# Designing a minibinder for a bacterial tyrosine-type recombinase/integrase

Target sequence: MFDNRKHLTSREVERLLEAIKGSRNAPRDFCLVLLMYRHGLRVSEACRLRLDQVDTKSRQLHVTRLKGGLSTTHPLRGDELRAIQKWLSVRGKLKPESKAFFVSEQKKPLHRSTVNLSRWKSFCPIASAK

Starting binder: MSLFEWLLENFGFSEEFLEQLKTREAAEEMLEFLEQFDDDDDFGEVFRDIMIALLRILLEDDYEFEDEDE

Structure prediction before any mutation:
């Protein structure tokens, strides 16, 4: 028995990944969700990935866990490598100064705590209707 | 375990957000709003993208929306 993490079925993950292909940041978000699923990453762990943790030449992902602190190395599969290469192509055109693997459209690291639900509520007509 | 519970735990979606999706009309209006939403900052991009993906799944499936309040 491992920890209390929630688990997705492979079918659910495939559905989510397919829906992401229609988004404006599809290469980034596809890669983000795929790596989270395959390697059991929390979103905060994925957002903290650095470029030097993703080794496409040796096909390895170096994982640092927030809980427990132990680093592990996981193999990368072919579809993960394709998703990583697609994202790195887009990322390279942004020319970010950050060493974070994932960056926003504004070239900054992603943070889970930066999801702006209060700003979202002010723009959402359903959230303000009543 | 469902996709919704995973999203709540991992992306910070709230039960309030899920309650806003109780009717098909509300989900369709939310999707239309999000697709036009121009988020220029770092804070909403992943949230917006994942929420759009969720809404597309709900609208394509025979998800059990509630009828209009009448």
């Amino acid at each position: 028995m491992f920890d209390n993490r929630k688990h997705l079925t492979s079918r659910e993950v495939e559905r989510l990944l397919e829906a992401i292909k229609g988004s404006r940041n599809a290469p980034r978000d596809f890669c983000l969700v795929l790596l989270m699923y395959r390697h059991g990453l929390r979103v905060s762990e994925a957002c903290r990935l650095r470029l030097d943790q993703v080794d496409t030449k040796s096909r390895q992902l170096h994982v640092t866990r927030l809980k427990g602190g132990l680093s592990t190395t996981h193999p990368l599969r072919g579809d993960e490598l394709r998703a990583i290469q697609k994202w790195l192509s887009v990322r390279g055109k942004l020319k970010p100064e950050s060493k974070a693997f994932f960056v926003s459209e504004q070239k900054k690291p992603l943070h889970r705590s930066t999801v702006n639900l209060s700003r979202w509520k002010s723009f959402c007509p359903i959230a303000s209707a009543k | 375990m469902s996709l919704f519970e995973w999203l709540l735990e991992n992306f910070g979606f709230s039960e309030e957000f899920l309650e806003q999706l109780k009717t098909r009309e509300a989900a369709e209006e939310m999707l239309e709003f999000l697709e036009q939403f121009d988020d220029d900052d770092d804070f909403g991009e992943v949230f917006r993208d994942i929420m759009i993906a969720l809404l597309r799944i709900l609208l394509e499936d025979d998800y059990e929306f509630e009828d209009e309040d009448e």

All structures and binding changes here are computed, and none has been checked by measurement.

## Candidate 1: A26→G/E29→M

Problem: Assess whether A26→G/E29→M damages binding relative to the baseline, the best design so far.

Solution: It doesn't; predicted binding is stable, and the baseline stays. Both helix 3 positions originally graze target I126. G26 brushes target W120, while M29 rests against W120, C124 and I126. Binder L34, F47 and M51 lose W120, perhaps cancelling the gain.

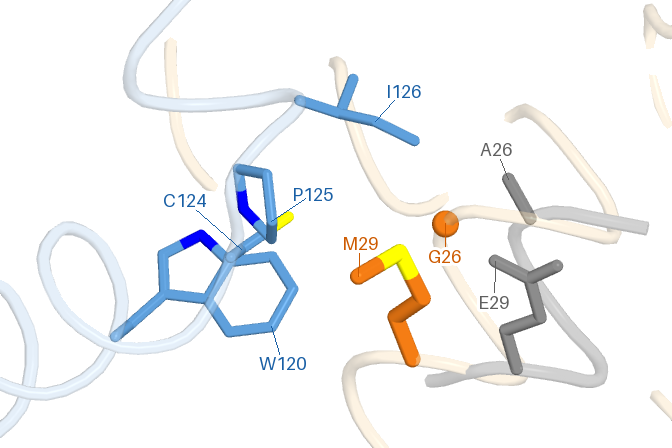
E29→M and A26→G near target W120, C124 and I126, with old side chains gray, new ones orange and target residues blue. Only one of the repeated predictions is pictured each time, with dashes for its possible hydrogen bonds; the text goes by what most predictions agree on, which may be fewer bonds.

## Candidate 2: F43→K/I57→V/D61→P

Problem: Does the binder bind better with F43→K/I57→V/D61→P?

Solution: No, it is predicted to bind about the same. In helix 4, position 43 touches the target only lightly either way. V57 keeps target R15 but loses L16 and A19, and P61 gives up a salt bridge to R15, suggesting these contacts are dispensable here.

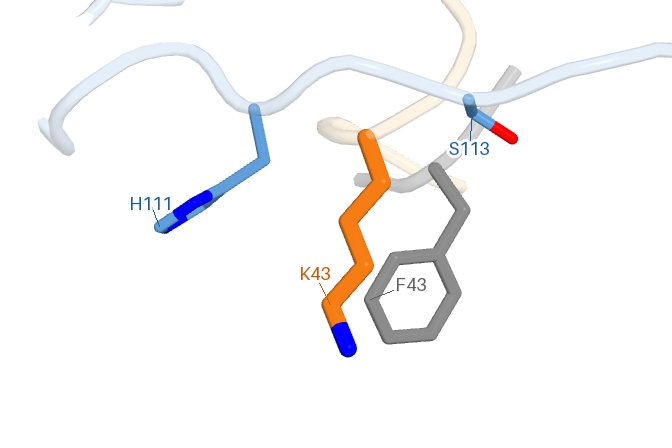
F43→K near target H111 and S113, with the old binder overlaid on the new pose.

## Candidate 3: F33→Y/D40→N

Problem: Sort F33→Y/D40→N into one of three bins: stronger binder, weaker binder, or no change.

Solution: No change is predicted. F33 in helix 3 lies against target W120, F123, C124 and P125. Tyrosine keeps only F123 but hydrogen-bonds to its backbone, possibly an even trade. Loop residue N40 merely skims the target.

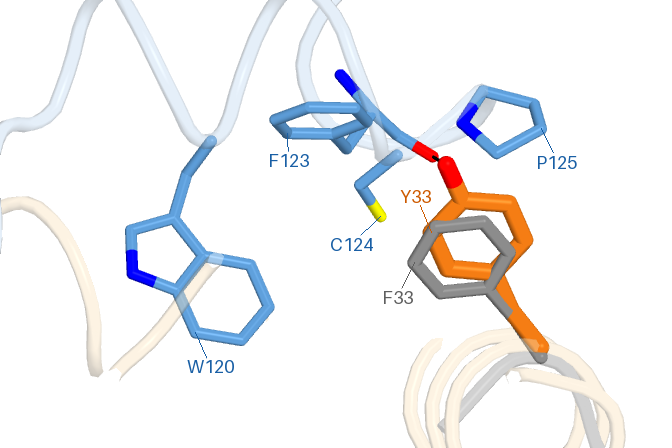
F33→Y beside target W120, F123, C124 and P125.

## Candidate 4: E9→W/E29→I/R56→S

Problem: I only have budget for variants that improve binding. Does E9→W/E29→I/R56→S qualify?

Solution: It doesn't; computed binding is flat. I29 gains a contact with target P125, but W9 in helix 1 and S56 in helix 4 find no lasting partner. A large hydrophobic side chain presumably needs a surface to bury itself against.

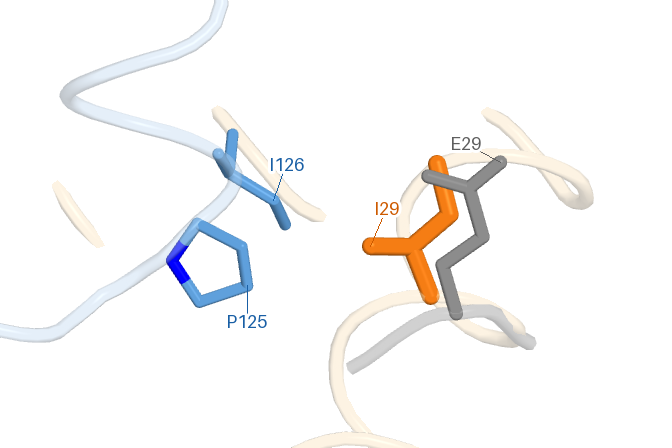
E29→I near target P125 and I126.

## Candidate 5: F37→E/D39→A/I57→V

Problem: Claim: F37→E/D39→A/I57→V binds better than the baseline. Agree or disagree?

Solution: Agree, it is predicted to bind better and becomes the baseline. Loop position 37 swaps contact with target F123 for a salt bridge to R119. Position 39 remains unengaged, V57 again keeps only target R15, and binder D42 gains target L110. No single change can be credited.

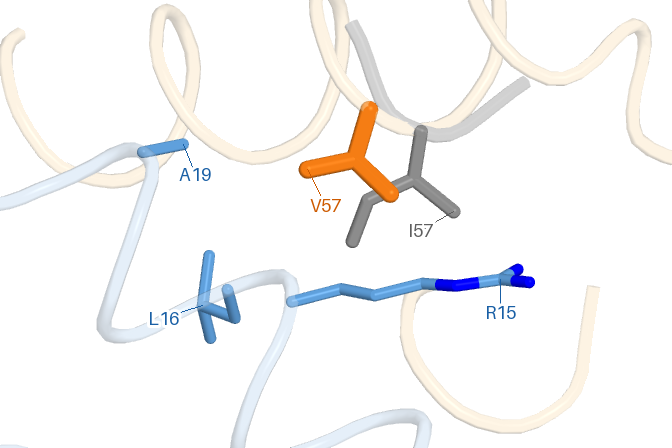
I57→V beside target R15, L16 and A19.

## Candidate 6: N10→T/E37→A

Problem: Assess whether N10→T/E37→A damages binding.

Solution: It doesn't; modelled binding holds steady. T10 in helix 1 retains the backbone hydrogen bond to target V43 and adds contact with target M36 and R42. A37 loses the bridge to R119, so that bridge may matter little, or T10 may compensate.

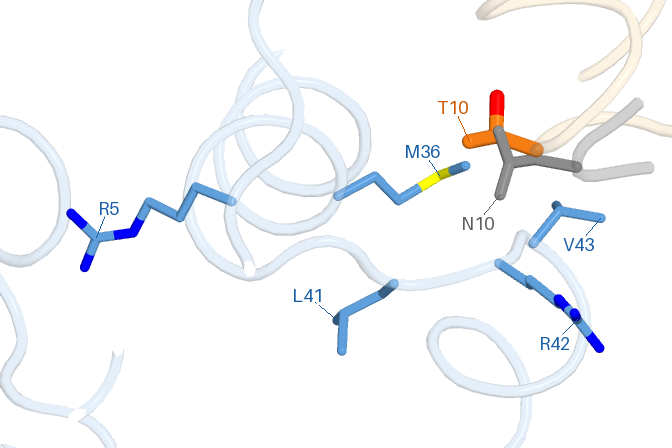
N10→T near target M36, R42 and V43.

## Candidate 7: F13→I/F47→Q

Problem: Does the binder bind better with F13→I/F47→Q?

Solution: Yes, the prediction is better, and both changes enter the baseline. Loop position 13 has no lasting contact either way, and Q47 in helix 4 loses target W120, so their own contacts don't explain the gain. Helix 1 adjustments may contribute: binder E9 hydrogen-bonds to target R112, and N10 meets target M36.

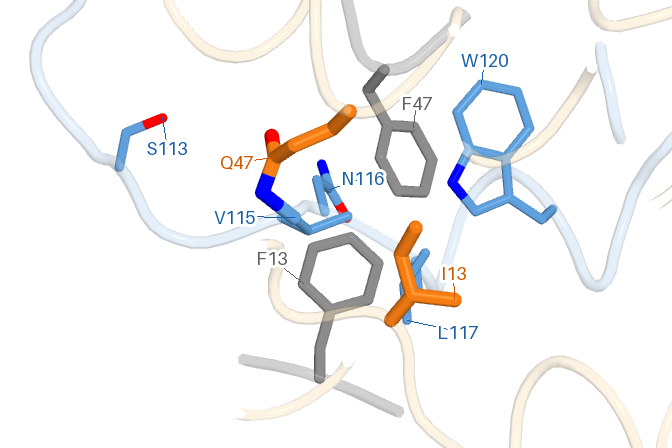
F47→Q and F13→I, with target V115, L117 and W120.

## Candidate 8: E9→Y/E29→A/E45→P

Problem: Is E9→Y/E29→A/E45→P a stronger binder, a weaker binder, or unchanged?

Solution: A much weaker binder is predicted. E45 in helix 4 forms a salt bridge with target R28 and hydrogen-bonds to the backbone of E105. Proline loses both and tends to disrupt helices, making it the likeliest cause. However, Y9 also loses target R112, and the pose moves. Position 29 stays peripheral.

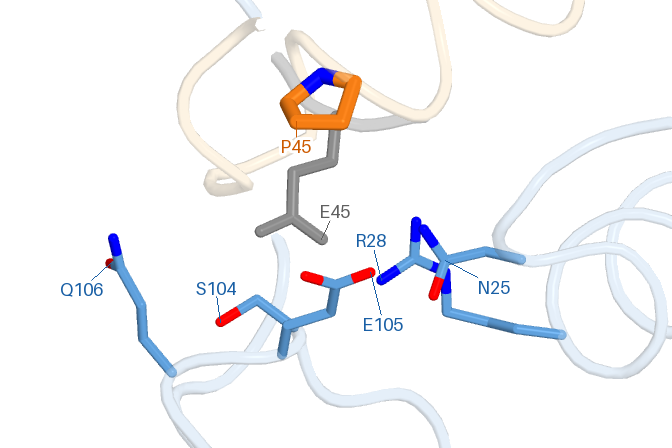
E45→P near target R28, S104 and E105.

## Candidate 9: W6→M/D42→W

Problem: On a budget reserved for improvements, does W6→M/D42→W qualify?

Solution: It doesn't; predicted binding falls sharply. D42 in helix 4 hydrogen-bonds to target S104 and touches K108. Tryptophan instead reaches target L32, C47, L110 and H111 in a shifted pose, suggesting that bulk cannot replace the polar fit. M6 in helix 1 also trades target V33 for Y37.

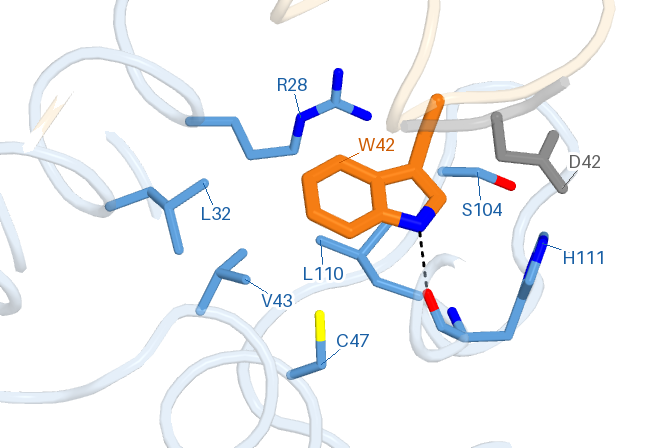
D42→W near target L32, S104, L110 and H111, with the old binder overlaid on the new pose.

## Candidate 10: W6→Y/F43→I

Problem: Claim: W6→Y/F43→I beats the baseline. Agree or disagree?

Solution: Disagree; it is predicted to bind worse. Y6 only grazes target V33 and M36, where tryptophan sits snugly. In this baseline, binder F43 nestles against target V43, C47, H111 and R112, and isoleucine loses them all. Either loss could matter, although lysine at 43 is tolerated in candidate 2, before those contacts form.

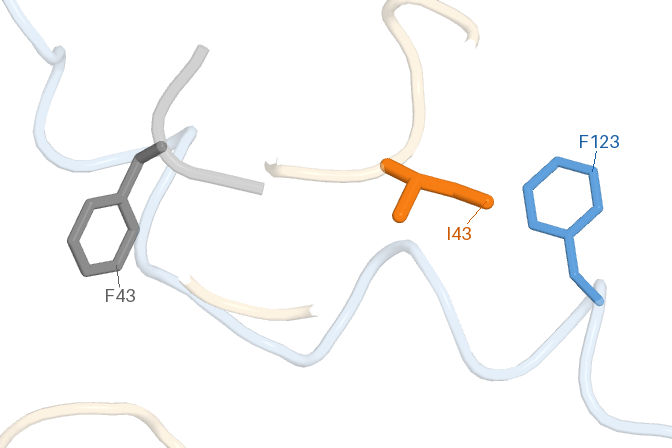
F43→I and target F123, with the old binder overlaid on the new pose.

## Candidate 11: S2→E/F4→W/M30→V

Problem: Assess whether S2→E/F4→W/M30→V damages binding.

Solution: It doesn't; binding is expected to be stable. Near the binder's N-terminus, E2 loses only glancing contacts, and position 4 stays clear of the target. V30 in helix 3 picks up target C124, apparently too little to matter.

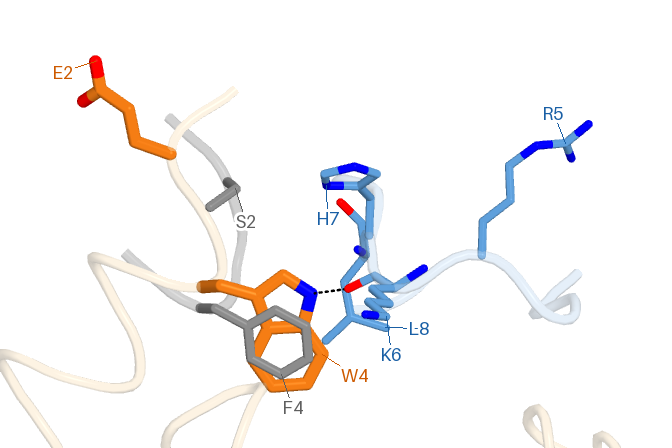
S2→E and F4→W near target K6, H7 and L8.

## Candidate 12: D40→P/L54→Y

Problem: Does the binder bind better with D40→P/L54→Y?

Solution: Yes, far better in the prediction, and this becomes the baseline. Position 40 exchanges a salt bridge to target R119 for contact with W120. Proline's ring suits an aromatic face and may stiffen the loop. Position 54 in helix 4 still only brushes target L16. The pose shifts, bringing binder L3 onto target Y37 and F4 onto E12 and V13. The two changes' contributions cannot be separated.

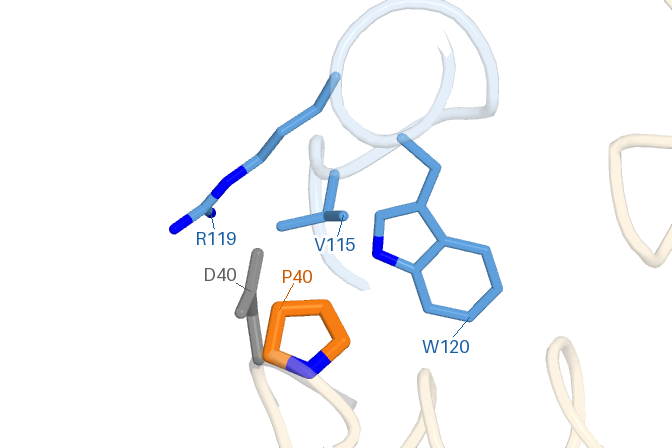
D40→P beside target R119 and W120.

## Candidate 13: F17→A/D42→G

Problem: Sort F17→A/D42→G into stronger binder, weaker binder, or no change.

Solution: Weaker, by a large predicted margin. G42 loses the hydrogen bond to target S104 and the contact with K108, and scarcely reaches L110. Glycine may also loosen helix 4. Position 17 in helix 2 has no lasting target contact, though shrinking it could affect the binder's fold.

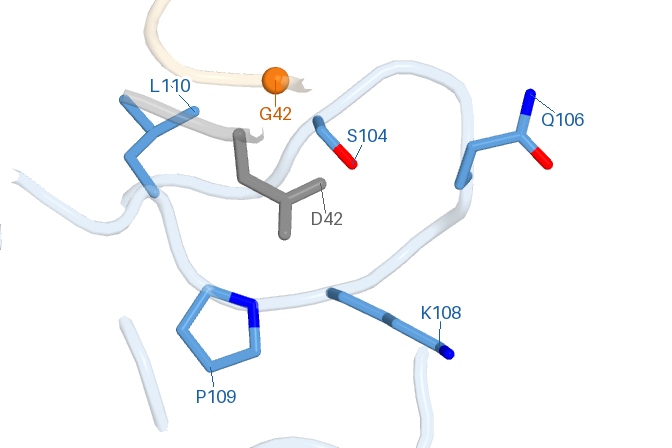
D42→G near target S104, K108 and L110.

## Candidate 14: D38→E/D42→G

Problem: I can only afford variants that improve binding. Does D38→E/D42→G qualify?

Solution: It doesn't; computed binding drops steeply. Previously unengaged, loop position 38 gains a salt bridge to target R24 but approaches the like-charged E105. G42 again forfeits the bond to target S104, the probable main cost.

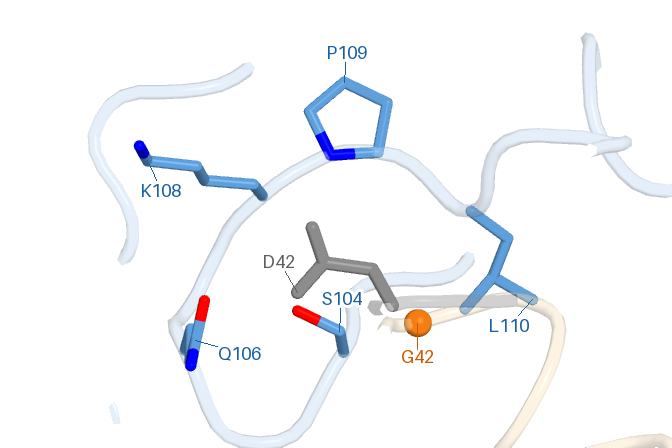
D42→G beside target S104, Q106 and L110.

## Candidate 15: N10→E/D42→G/V46→L

Problem: Claim: N10→E/D42→G/V46→L binds better than the baseline. Agree or disagree?

Solution: Disagree; it is modelled to bind far worse. E10 preserves asparagine's contacts and adds target R42. In helix 4, L46 keeps target L32 but loses L110, while G42 loses its hydrogen bond. The pose moves, plausibly because the grip on this target loop weakens.

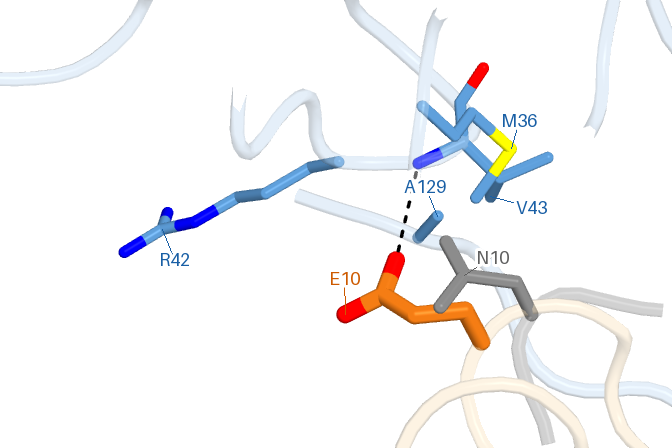
N10→E near target M36, R42 and V43.

## Candidate 16: S2→D/G44→D/D61→L

Problem: Assess whether S2→D/G44→D/D61→L damages binding.

Solution: It does; predicted binding suffers greatly. D2 gains target H7, and L61 replaces the salt bridge to target R15 with simple contact. Since candidate 2 tolerates losing that bridge, suspicion falls on D44, which puts a charge in helix 4 near target W120. Its contacts are faint, however, and don't settle the cause.

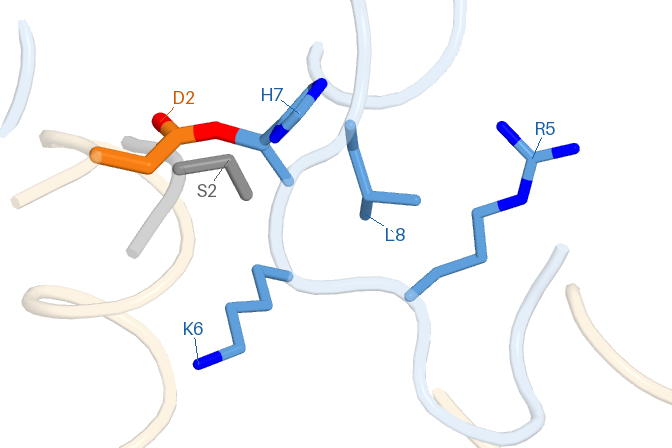
S2→D near target R5, K6, H7 and L8.

## Candidate 17: L7→A/P40→A/M51→F

Problem: Does the binder bind better with L7→A/P40→A/M51→F?

Solution: No, it is predicted to bind far worse. A7 in helix 1 loses target M36, A40 loses W120, and F51 in helix 4 leaves W120 for L117. The pose shifts. Uncovering both hydrophobic patches probably explains the decline, though no change is tested alone.

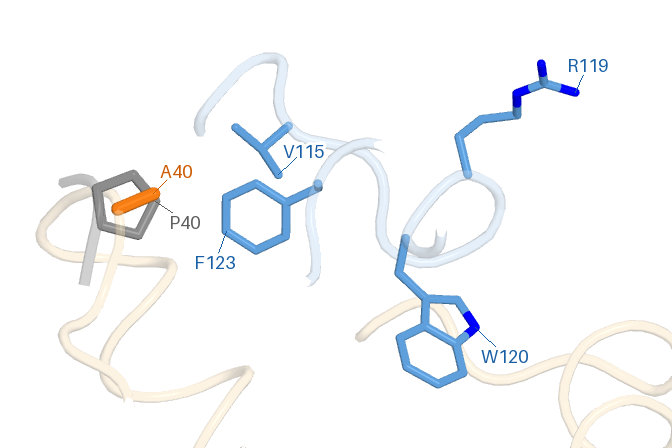
P40→A near target R119, W120 and F123.

## Candidate 18: S2→T/D42→G

Problem: Which bin takes S2→T/D42→G: stronger binder, weaker binder, or no change?

Solution: The prediction is a far weaker binder. T2 merely grazes target L8, while G42 again loses the bond to S104. As the pose moves, binder L3 and F4 leave target Y37, E12 and V13. Large declines alongside different companion changes strongly implicate G42.

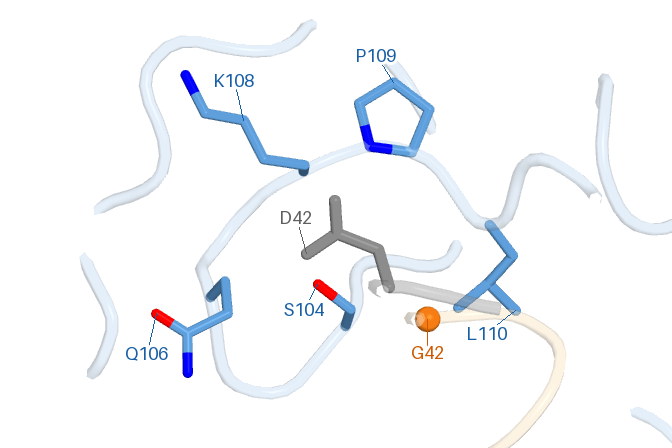
D42→G with target S104, K108, P109 and L110.

## The resulting design

Candidate 12 is the best overall, with a confidently modelled interface and far better predicted binding than the start. It carries F13→I/F37→E/D39→A/D40→P/F47→Q/L54→Y/I57→V.

Final sequence: MSLFEWLLENFGISEEFLEQLKTREAAEEMLEFLEQEDAPDDFGEVQRDIMIAYLRVLLEDDYEFEDEDE

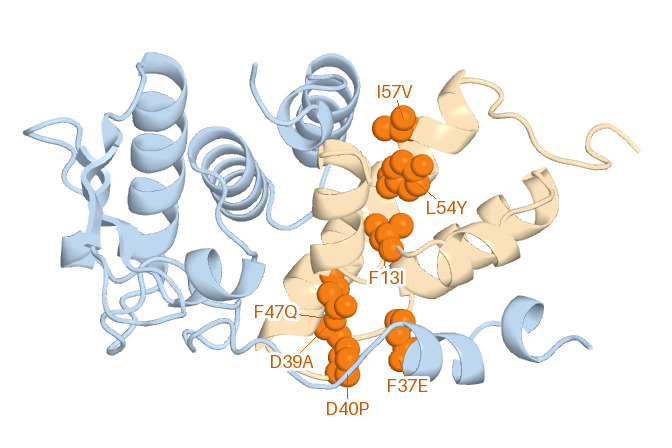
The final complex, with the target pale blue, the binder pale orange and changed side chains as orange spheres.

## What this target wants

The predictions favor a polar center flanked by hydrophobic contacts. The clearest preference is aspartate at binder position 42, hydrogen-bonded to target S104. Binder E45 and D49 supply acidic partners for target R28.

On one flank, the models favor hydrophobic L3, F4, W6, L7 and F11 along the target surface spanning V13, M36, Y37 and V43, supported by binder N10's hydrogen bond and the aromatic F43. On the other, binder L34, P40 and M51 cover target W120, while F33 meets F123 through P125. Binder V46, I50 and A53 add nonpolar contacts along helix 4.

The predictions argue against glycine or tryptophan at binder position 42. More tentatively, since these changes come in groups, they disfavor proline at 45, aspartate at 44, replacing W6 or F43, and trimming L7 or P40 to alanine. Extra hydrophobic contact at 29 or 30 brings no predicted benefit in the combinations tried.